# Editing an antibody Fv against a DUF5666 protein

The target is a DUF5666 domain-containing protein from Acidobacteriota, and the sequence here may be one domain of it. The binding site spans helices and loops that mix charged, polar and nonpolar side chains.

Target sequence: MKKFTGIMLLLALAAAIASAGDSEKSNSQTQTINGYLVDVACARENSTHPEPGFAAKHSKNCLQMAECAQTGYAILTDENKIIKLDKQSNETAKSVIASSDKKDNFKVTATGVLNGDTFSAQSLKLQ

Starting antibody Fv: VH: EVQLQQSGAELVKPGASVKLSCTASGFTSTNFTIHWVKQRPEQGLEWIGRISIDSGITRYDPKFQGKATITADTSSNSAYLQVSSLTSEDTAVYYCARSRLGRLWLDYWGQGTSVTVSS VL: DIQMTQTTSSLSASLGDRVTISCRASQDINDYLNWYQQKPDGTVKLLIYYADYLRSGVPSRFSGSGSGTDYSLTISNLEQEDVATYFCQQSDSNDLTFGGGTKLEIK

Backbone model:
């Protein structure tokens, strides 16, 4: 119960942060996203016909298939949100994939700016 | 109720070409790949190649490069296999089969098309 | 090119038997191994994908196992309808390859 009093104080600080977050409306903020690197086409197919272990088992071979790679890449978050990469970030993703000797489990940390539904990665690294 | 319906049997002469069809029905999307697989009499299965229905992007086994041509018609949800310069080695049953995009297990198969090359 | 070998080309067994069909890859294929059944009439069906995932609608007497280069399909309690040729296929590569097949007969 006393620890929930500290949570209530954090909620008040969150309201103050929300007030300071008004300055956020005037700036594009750098965000950190964690998730699995997937291609857009296969990610969309999985959202309608889910496959067990889709993201973790999405192999290097699948990521590099021409029919998949031509749709661009996305980060599939732990909340099952599909965050598409912009054109430049797709080239970075191709390089990250090609330079890795991993067979699958392309878990990444990306730092950058979200512009609408498209992420502009300043950094994209395998975890 | 996904189905792959293949065209009928073919009797053709050496040196000719043949074009086989495979039409998909019952799919909820066009986001899949059609593969072609050859089986000579009393022999195993040989993968020829594949085509993504939406993109038209193909890949061939090197043995069939220049021998086989795979095309698709997205509007009719169909794929085609053309085999050129026919010889007796091309006498086989030709299967079409589907995989989901980015997957390479063949979850639906057509009934097969028999091609007989005889002089 | 990944070569798939099924050294047993033909196998005879009795109704109710447990039958194991083997498949070997020329390199590690990371469990990307699939099994197909071809009936005598030419009908082909996927049984198992990812080495041990049973396709929906396939009887539970079929199971897959293995890892690395060595894989197996097991049919428990063999039934008459299981008379077929069984093929393994690797999906670790963009160029698919099949094993030579194992023909299963009831004696």
């Amino acid at each position: 119960m006393k620890k929930f009093t500290g949570i209530m104080l954090l909620l008040a600080l969150a309201a103050a942060i929300a007030s300071a977050g008004d300055s956020e409306k005037s700036n594009s903020q750098t965000q950190t996203i964690n998730g699995y690197l997937v291609d857009v086409a296969c990610a969309r197919e999985n959202s309608t016909h889910p496959e067990p272990g889709f993201a973790a088992k999405h192999s290097k071979n699948c990521l590099q298939m021409a029919e998949c790679a031509q749709t661009g890449y996305a980060i599939l978050t732990d909340e099952n949100k599909i965050i598409k990469l912009d054109k430049q970030s797709n080239e970075t993703a191709k390089s990250v994939i090609a330079s890795s000797d991993k067979k699958d489990n392309f878990k990444v940390t990306a730092t950058g700016v979200l512009n609408g539904d498209t992420f502009s990665a300043q950094s994209l690294k395998l975890q | 109720e996904v189905q792959l319906q293949q065209s009928g049997a073919e009797l053709v002469k050496p040196g000719a070409s043949v074009k086989l069809s495979c039409t998909a029905s019952g799919f909820t999307s066009t986001n899949f790949t059609i593969h072609w697989v050859k089986q000579r009499p009393e022999q195993g299965l040989e993968w020829i190649g594949r085509i993504s229905i939406d993109s038209g992007i193909t890949r061939y086994d090197p043995k069939f490069q220049g021998k086989a041509t795979i095309t698709a018609d997205t509007s009719s949800n169909s794929a085609y296999l053309q085999v050129s310069s026919l010889t007796s080695e091309d006498t086989a049953v030709y299967y079409c089969a589907r995989s989901r995009l980015g997957r390479l297990w063949l979850d639906y198969w057509g009934q097969g098309t028999s091609v007989t090359v005889s002089s | 090119d990944i070569q798939m070998t099924q050294t047993t080309s033909s196998l005879s067994a009795s109704l109710g038997d447990r039958v194991t069909i083997s498949c070997r890859a020329s390199q590690d294929i990371n469990d990307y191994l699939n099994w197909y059944q071809q009936k005598p009439d030419g009908t082909v069906k996927l049984l198992i994908y990812y080495a041990d995932y049973l396709r929906s609608g396939v009887p539970s007497r079929f199971s897959g196992s293995g890892s690395g280069t060595d894989y197996s399909l097991t049919i428990s309690n063999l039934e008459q309808e299981d008379v077929a040729t069984y093929f393994c296929q690797q999906s670790d590569s963009n160029d698919l390859t099949f094993g030579g097949g194992t023909k299963l007969e009831i004696k």

All effects on binding described here, like the structures themselves, are computed rather than measured. Numbering runs sequentially along each chain. Binder residues are marked VH or VL, and unmarked residues belong to the target. Each step edits the working design, the best so far.

## CDR-H3 and CDR-H1

What follows from VH R100H + VH L101V + VL Y53Q + VL N94L?

Prediction: Predicted affinity decreases, and the starting Fv remains the working design. VH His100 hydrogen-bonds to Glu45 but lacks arginine's salt bridge there and its bonds to the Glu45 and His49 backbone. VH Val101 trades Cys42 and Cys68 for Ala41, VL Gln53 drops a hydrogen bond to Lys57, and VL Leu94 replaces one to Asn61 with packing. No single edit can be blamed.

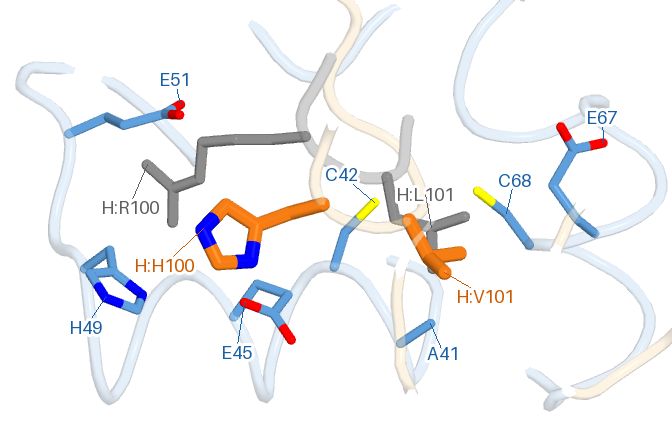
VH R100H + VH L101V, with old side chains gray, new ones orange and target residues, including Cys42, Glu45 and His49, blue. Each close-up shows one of several predicted models, with close polar atoms joined by dashes; the text goes by what most predictions agree on, which may be fewer bonds.

What does VH L101W do?

Prediction: Predicted affinity decreases sharply, so leucine stays. Tryptophan keeps Cys42 and Glu67, loses Cys68, packs against Ala41 and Thr71, and hydrogen-bonds to Asp39. Bonds to His49 and His58 vanish elsewhere, suggesting that the bulky ring disturbs the surrounding fit.

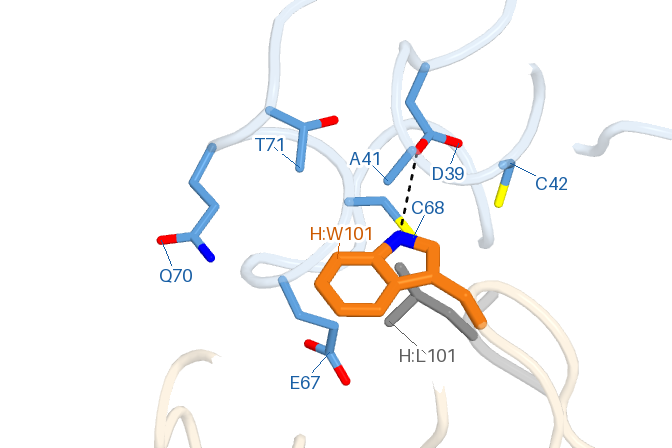
VH L101W near Asp39, Ala41, Cys42, Glu67, Cys68 and Thr71.

How does VH R100L fare?

Prediction: The edit decreases predicted affinity and is dropped. Leucine still rests against Glu45, but its side chain cannot form the salt bridge or the bonds to the target backbone. This position probably needs arginine's charge and hydrogen-bond donors.

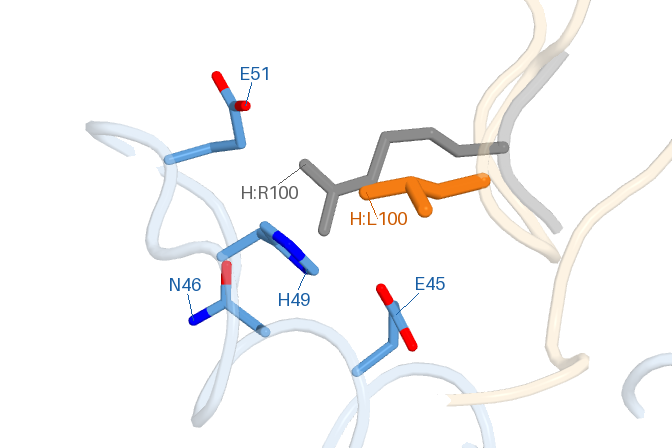
VH R100L beside Glu45, Asn46, His49 and Glu51.

What about VH T33P?

Prediction: A decrease in predicted affinity leaves threonine in place. Neither residue steadily touches the target, but nearby CDR-H1 contacts rearrange, and hydrogen bonds to His49 and Ala41 disappear. Proline may reshape the loop.

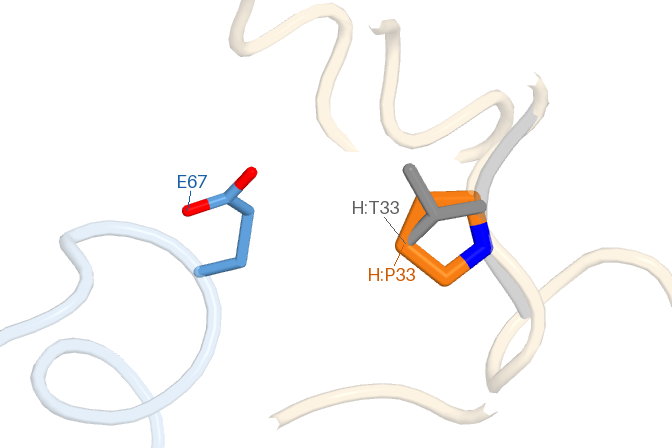
VH T33P with Glu67.

## CDR-H3 and the VL loops

What comes of VH R103Q + VL N30D + VL S93G + VL N94L?

Prediction: Together they decrease predicted affinity, and none is kept. VH Gln103 hydrogen-bonds to Glu51, giving up arginine's salt bridge there and its contacts with Phe54 and His58. VL Asp30 puts negative charge near the acidic Asp104. Either could hurt. VL Gly93 only grazes Asn61, while VL Leu94 lies against Asn61 and Met65.

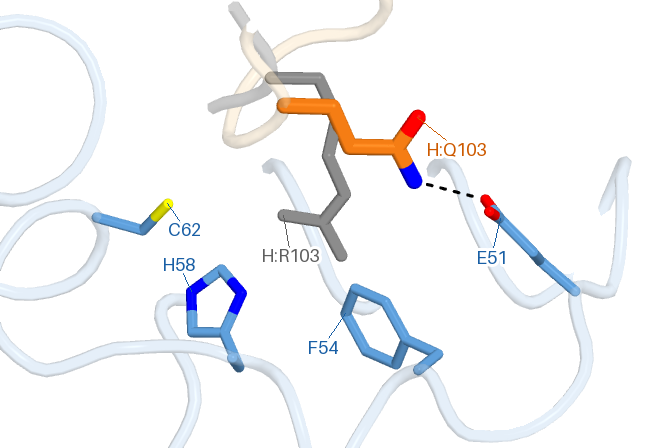
VH R103Q among Glu51, Phe54, His58 and Cys62.

What does VH R103N do alone?

Prediction: Predicted affinity decreases, so arginine remains. The short, neutral asparagine scarcely reaches Glu51 and loses Phe54 and His58. Length and positive charge both seem useful here.

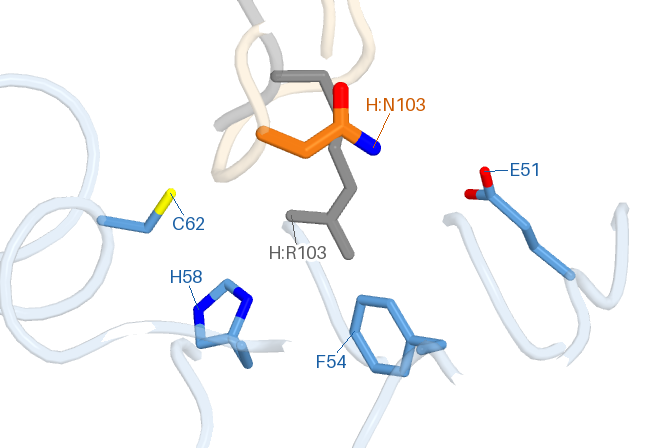
VH R103N among Glu51, Phe54, His58 and Cys62.

How does the design respond to VH S55T + VH W105Y + VL Y32F + VL S93T?

Prediction: Predicted affinity increases, and all four edits enter the working design. VH Tyr105 packs against and hydrogen-bonds to Glu51, which tryptophan only brushes. VL Phe32 exchanges a bond to the Lys57 backbone for packing against Lys57 and Asp104. Both threonines remain marginal. Elsewhere, VH Arg103 gains Glu45 and Asn46 and VL Tyr50 bonds to Glu51, while CDR-H1 loses its hydrogen bonds. This step alone cannot apportion the credit.

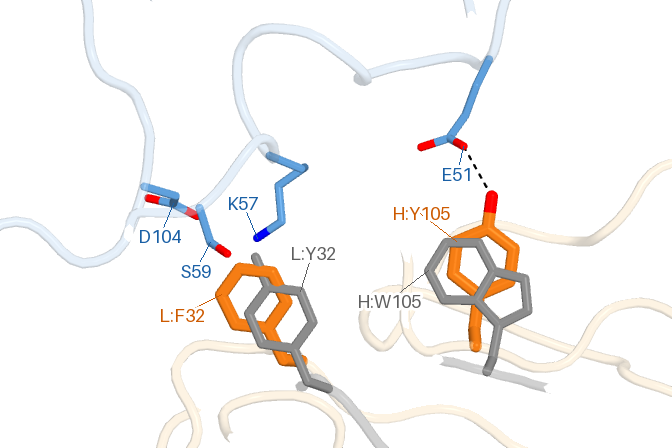
VL Y32F + VH W105Y with Glu51, Lys57, Ser59 and Asp104.

What happens when VH Y105W restores tryptophan?

Prediction: There is a large decrease in predicted affinity, and tyrosine is retained. The position loses its hydrogen bond and packing with Glu51, and VH Arg103 lets go of Glu45 and Asn46. This reversal isolates VH Tyr105 as important, plausibly because its hydroxyl is well placed for the carboxylate.

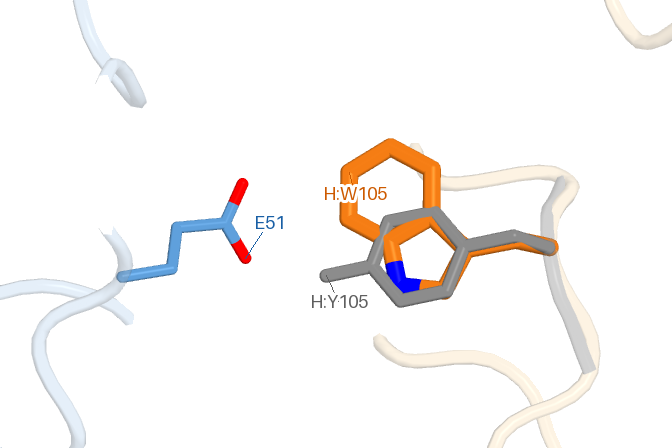
VH Y105W beside Glu51.

What about the neighbouring edit, VH L106F?

Prediction: It increases predicted affinity and is carried forward. Neither side chain makes steady contact with the target, and VL Tyr50 loses its bond to Glu51, so the contacts do not explain the gain.

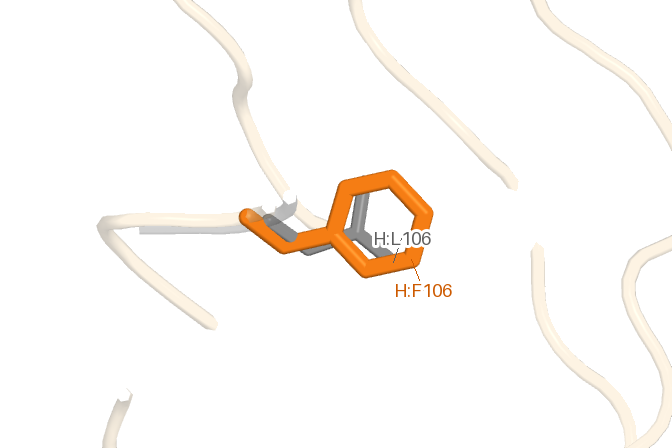
VH L106F, with no target residue near enough to draw.

## CDR-H2 and CDR-L3

What is the effect of VH I57S?

Prediction: Predicted affinity is essentially unchanged, and the working design keeps isoleucine. Serine gives up the packing against Ala66 and Glu67, which therefore seems to contribute little.

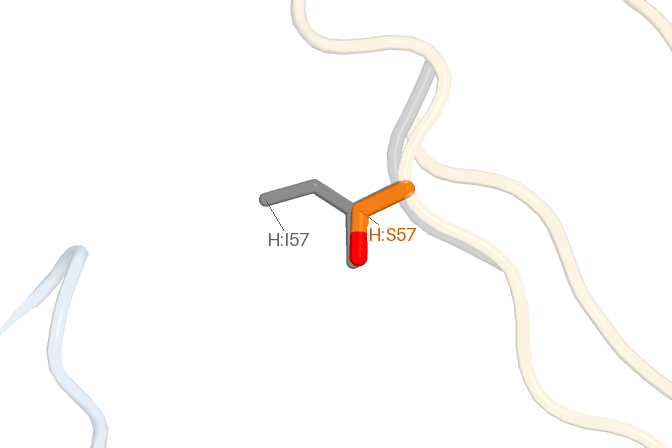
VH I57S, with the old binder overlaid on the new pose and no target residue near enough to draw.

How does VL N94L fare by itself?

Prediction: Predicted affinity increases, and leucine joins the working design. It packs against Asn61 instead of hydrogen-bonding to it, while the backbone of VL Asp92 gains a bond to Asn61. That target residue may thus be better covered without losing a polar partner. The same edit appears in two rejected combinations on the starting Fv, so a group's result need not hold for each member.

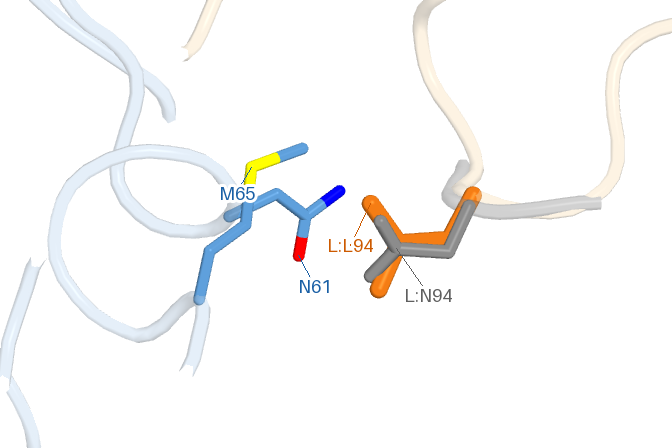
VL N94L with Asn61 and Met65.

What does VL D92W change?

Prediction: Predicted affinity decreases, leaving aspartate in place. The backbone bond to Asn61 survives, but packing replaces the salt bridge to Lys103. An opposite charge apparently suits this lysine better than a large ring does.

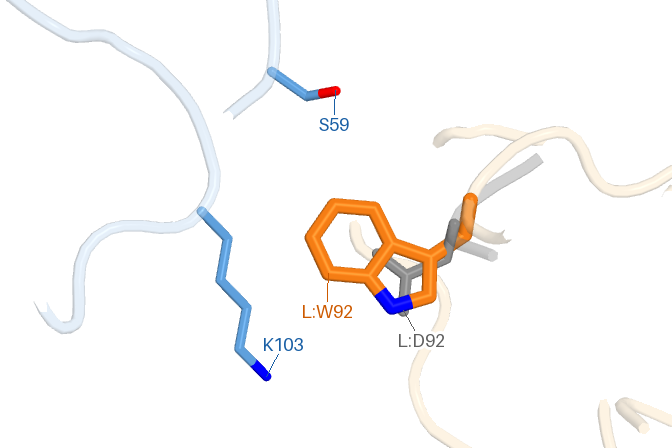
VL D92W near Ser59 and Lys103.

## CDR-H3 and the surrounding loops

What follows from VH R50T + VH R100N + VH R103K + VH Y105K?

Prediction: Predicted affinity decreases steeply, and the set is discarded. It replaces the arginines paired with Glu45, Glu51 and Glu67, along with the tyrosine bonded to Glu51. The resulting complex is too uncertain for its contacts to be interpreted.

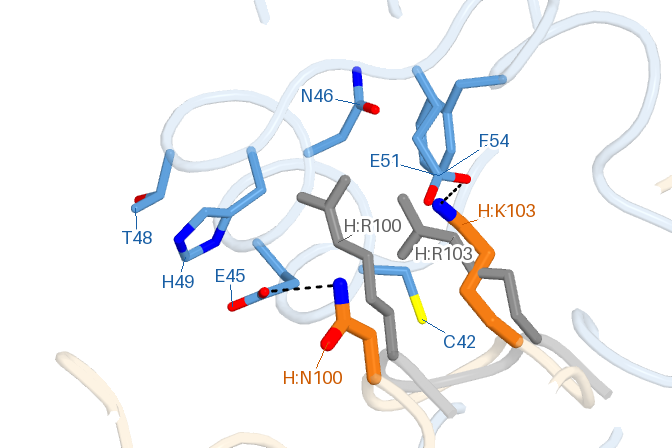
VH R103K + VH R100N with target residues including Glu45, Asn46, His49 and Glu51.

What does adding a methyl group through VH G102A do?

Prediction: It greatly decreases predicted affinity, so glycine stays. Glycine lightly touches Cys42, Cys62, Met65 and Cys68, whereas alanine packs against Cys62 and Met65. The added contact does not explain the loss; the space may be too tight, or the loop may need backbone angles that favor glycine.

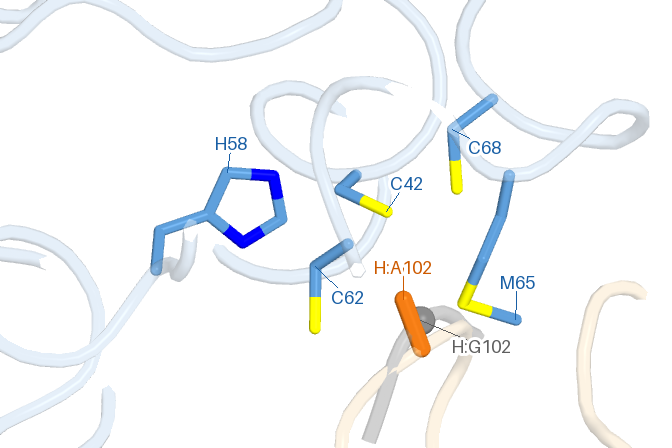
VH G102A amid Cys42, His58, Cys62, Met65 and Cys68.

How does VH F32L + VH R103N + VH Y105R + VL D92S turn out?

Prediction: The decrease in predicted affinity is large, and the working design stands. VH Arg105 forms a salt bridge with Glu51, but VH Asn103 forfeits those to Glu45 and Glu51, and VL Ser92 the one to Lys103. VH position 32 has no steady contact either way. The lost charge pairs are a likely cause, though none is isolated here.

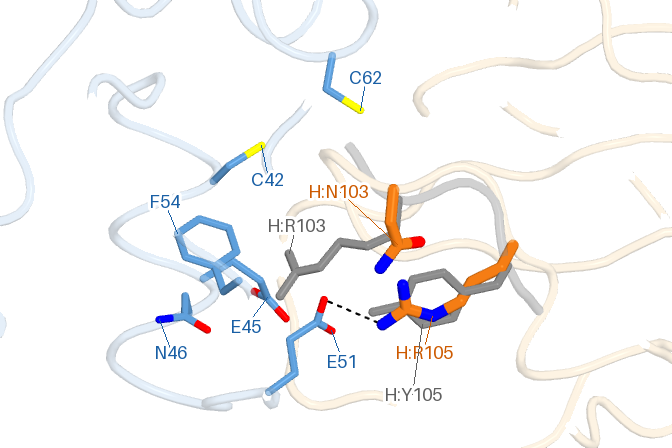
VH R103N + VH Y105R with target residues including Glu45, Asn46, Glu51 and Phe54.

What about VL Y50G in CDR-L2?

Prediction: Predicted affinity decreases markedly, and tyrosine is kept. Glycine has nothing to lay against Lys57, and VH Tyr105 also stops packing against Glu51. The ring may both cover the lysine and support CDR-H3.

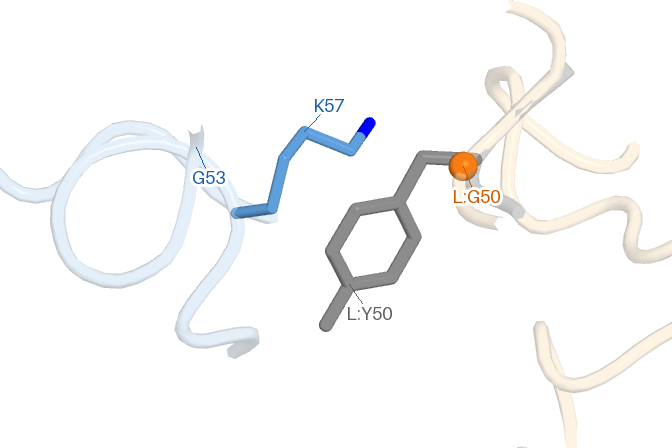
VL Y50G near Gly53 and Lys57.

What comes of VH T55I + VH I57T + VH L104S + VL Y50F?

Prediction: These edits decrease predicted affinity and are set aside. VH Ile55 packs against Glu67, VH Thr57 hydrogen-bonds to it, and VL Phe50 still covers Lys57. VH Ser104, however, hardly reaches Met65. Losing leucine's nonpolar contact there may matter, but the edits are not tested separately.

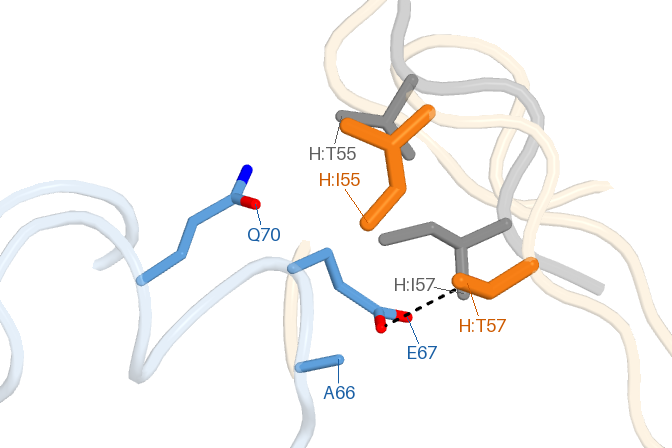
VH I57T + VH T55I with Ala66, Glu67 and Gln70.

## The interface as a whole

The best design carries VH S55T + VH W105Y + VH L106F + VL Y32F + VL S93T + VL N94L. Its predicted affinity is far above that of the starting Fv, and its interface is modelled with confidence.

Final design: VH: EVQLQQSGAELVKPGASVKLSCTASGFTSTNFTIHWVKQRPEQGLEWIGRISIDTGITRYDPKFQGKATITADTSSNSAYLQVSSLTSEDTAVYYCARSRLGRLYFDYWGQGTSVTVSS VL: DIQMTQTTSSLSASLGDRVTISCRASQDINDFLNWYQQKPDGTVKLLIYYADYLRSGVPSRFSGSGSGTDYSLTISNLEQEDVATYFCQQSDTLDLTFGGGTKLEIK

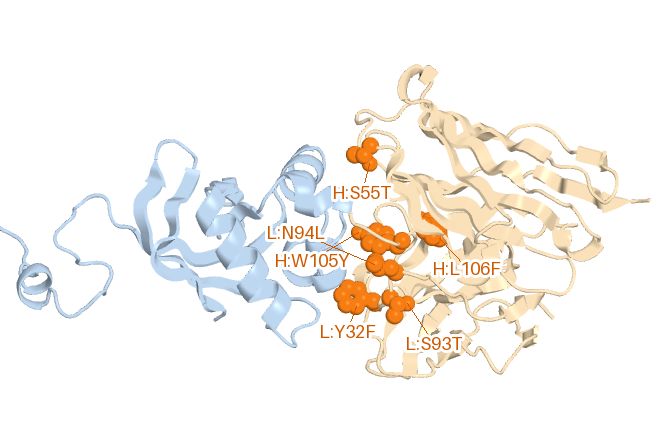
The whole final complex, with the target pale blue, the binder pale orange and side chains that differ from the start as orange spheres.

The predictions favor a CDR-H3 that meets Glu45 and Glu51 with long, positive side chains, VH Arg100 and VH Arg103, joined by the hydroxyl and ring of VH Tyr105. Near Cys42 and Met65 they favor a medium-sized nonpolar residue at VH 101, glycine at VH 102 and, less certainly, leucine at VH 104. Phenylalanine is preferred at VH 106 despite having no steady target contact. VH Arg50 pairs with Glu67, though its contribution is never isolated, and VH 57 tolerates serine.

On VL, the predictions favor an aromatic ring at position 50 against Lys57, an acid at 92 opposite Lys103, and leucine at 94 against Asn61. They disfavor removing the charge pairs, stripping the ring from VL 50, adding bulk at VH 101 or VH 102, and placing proline at VH 33.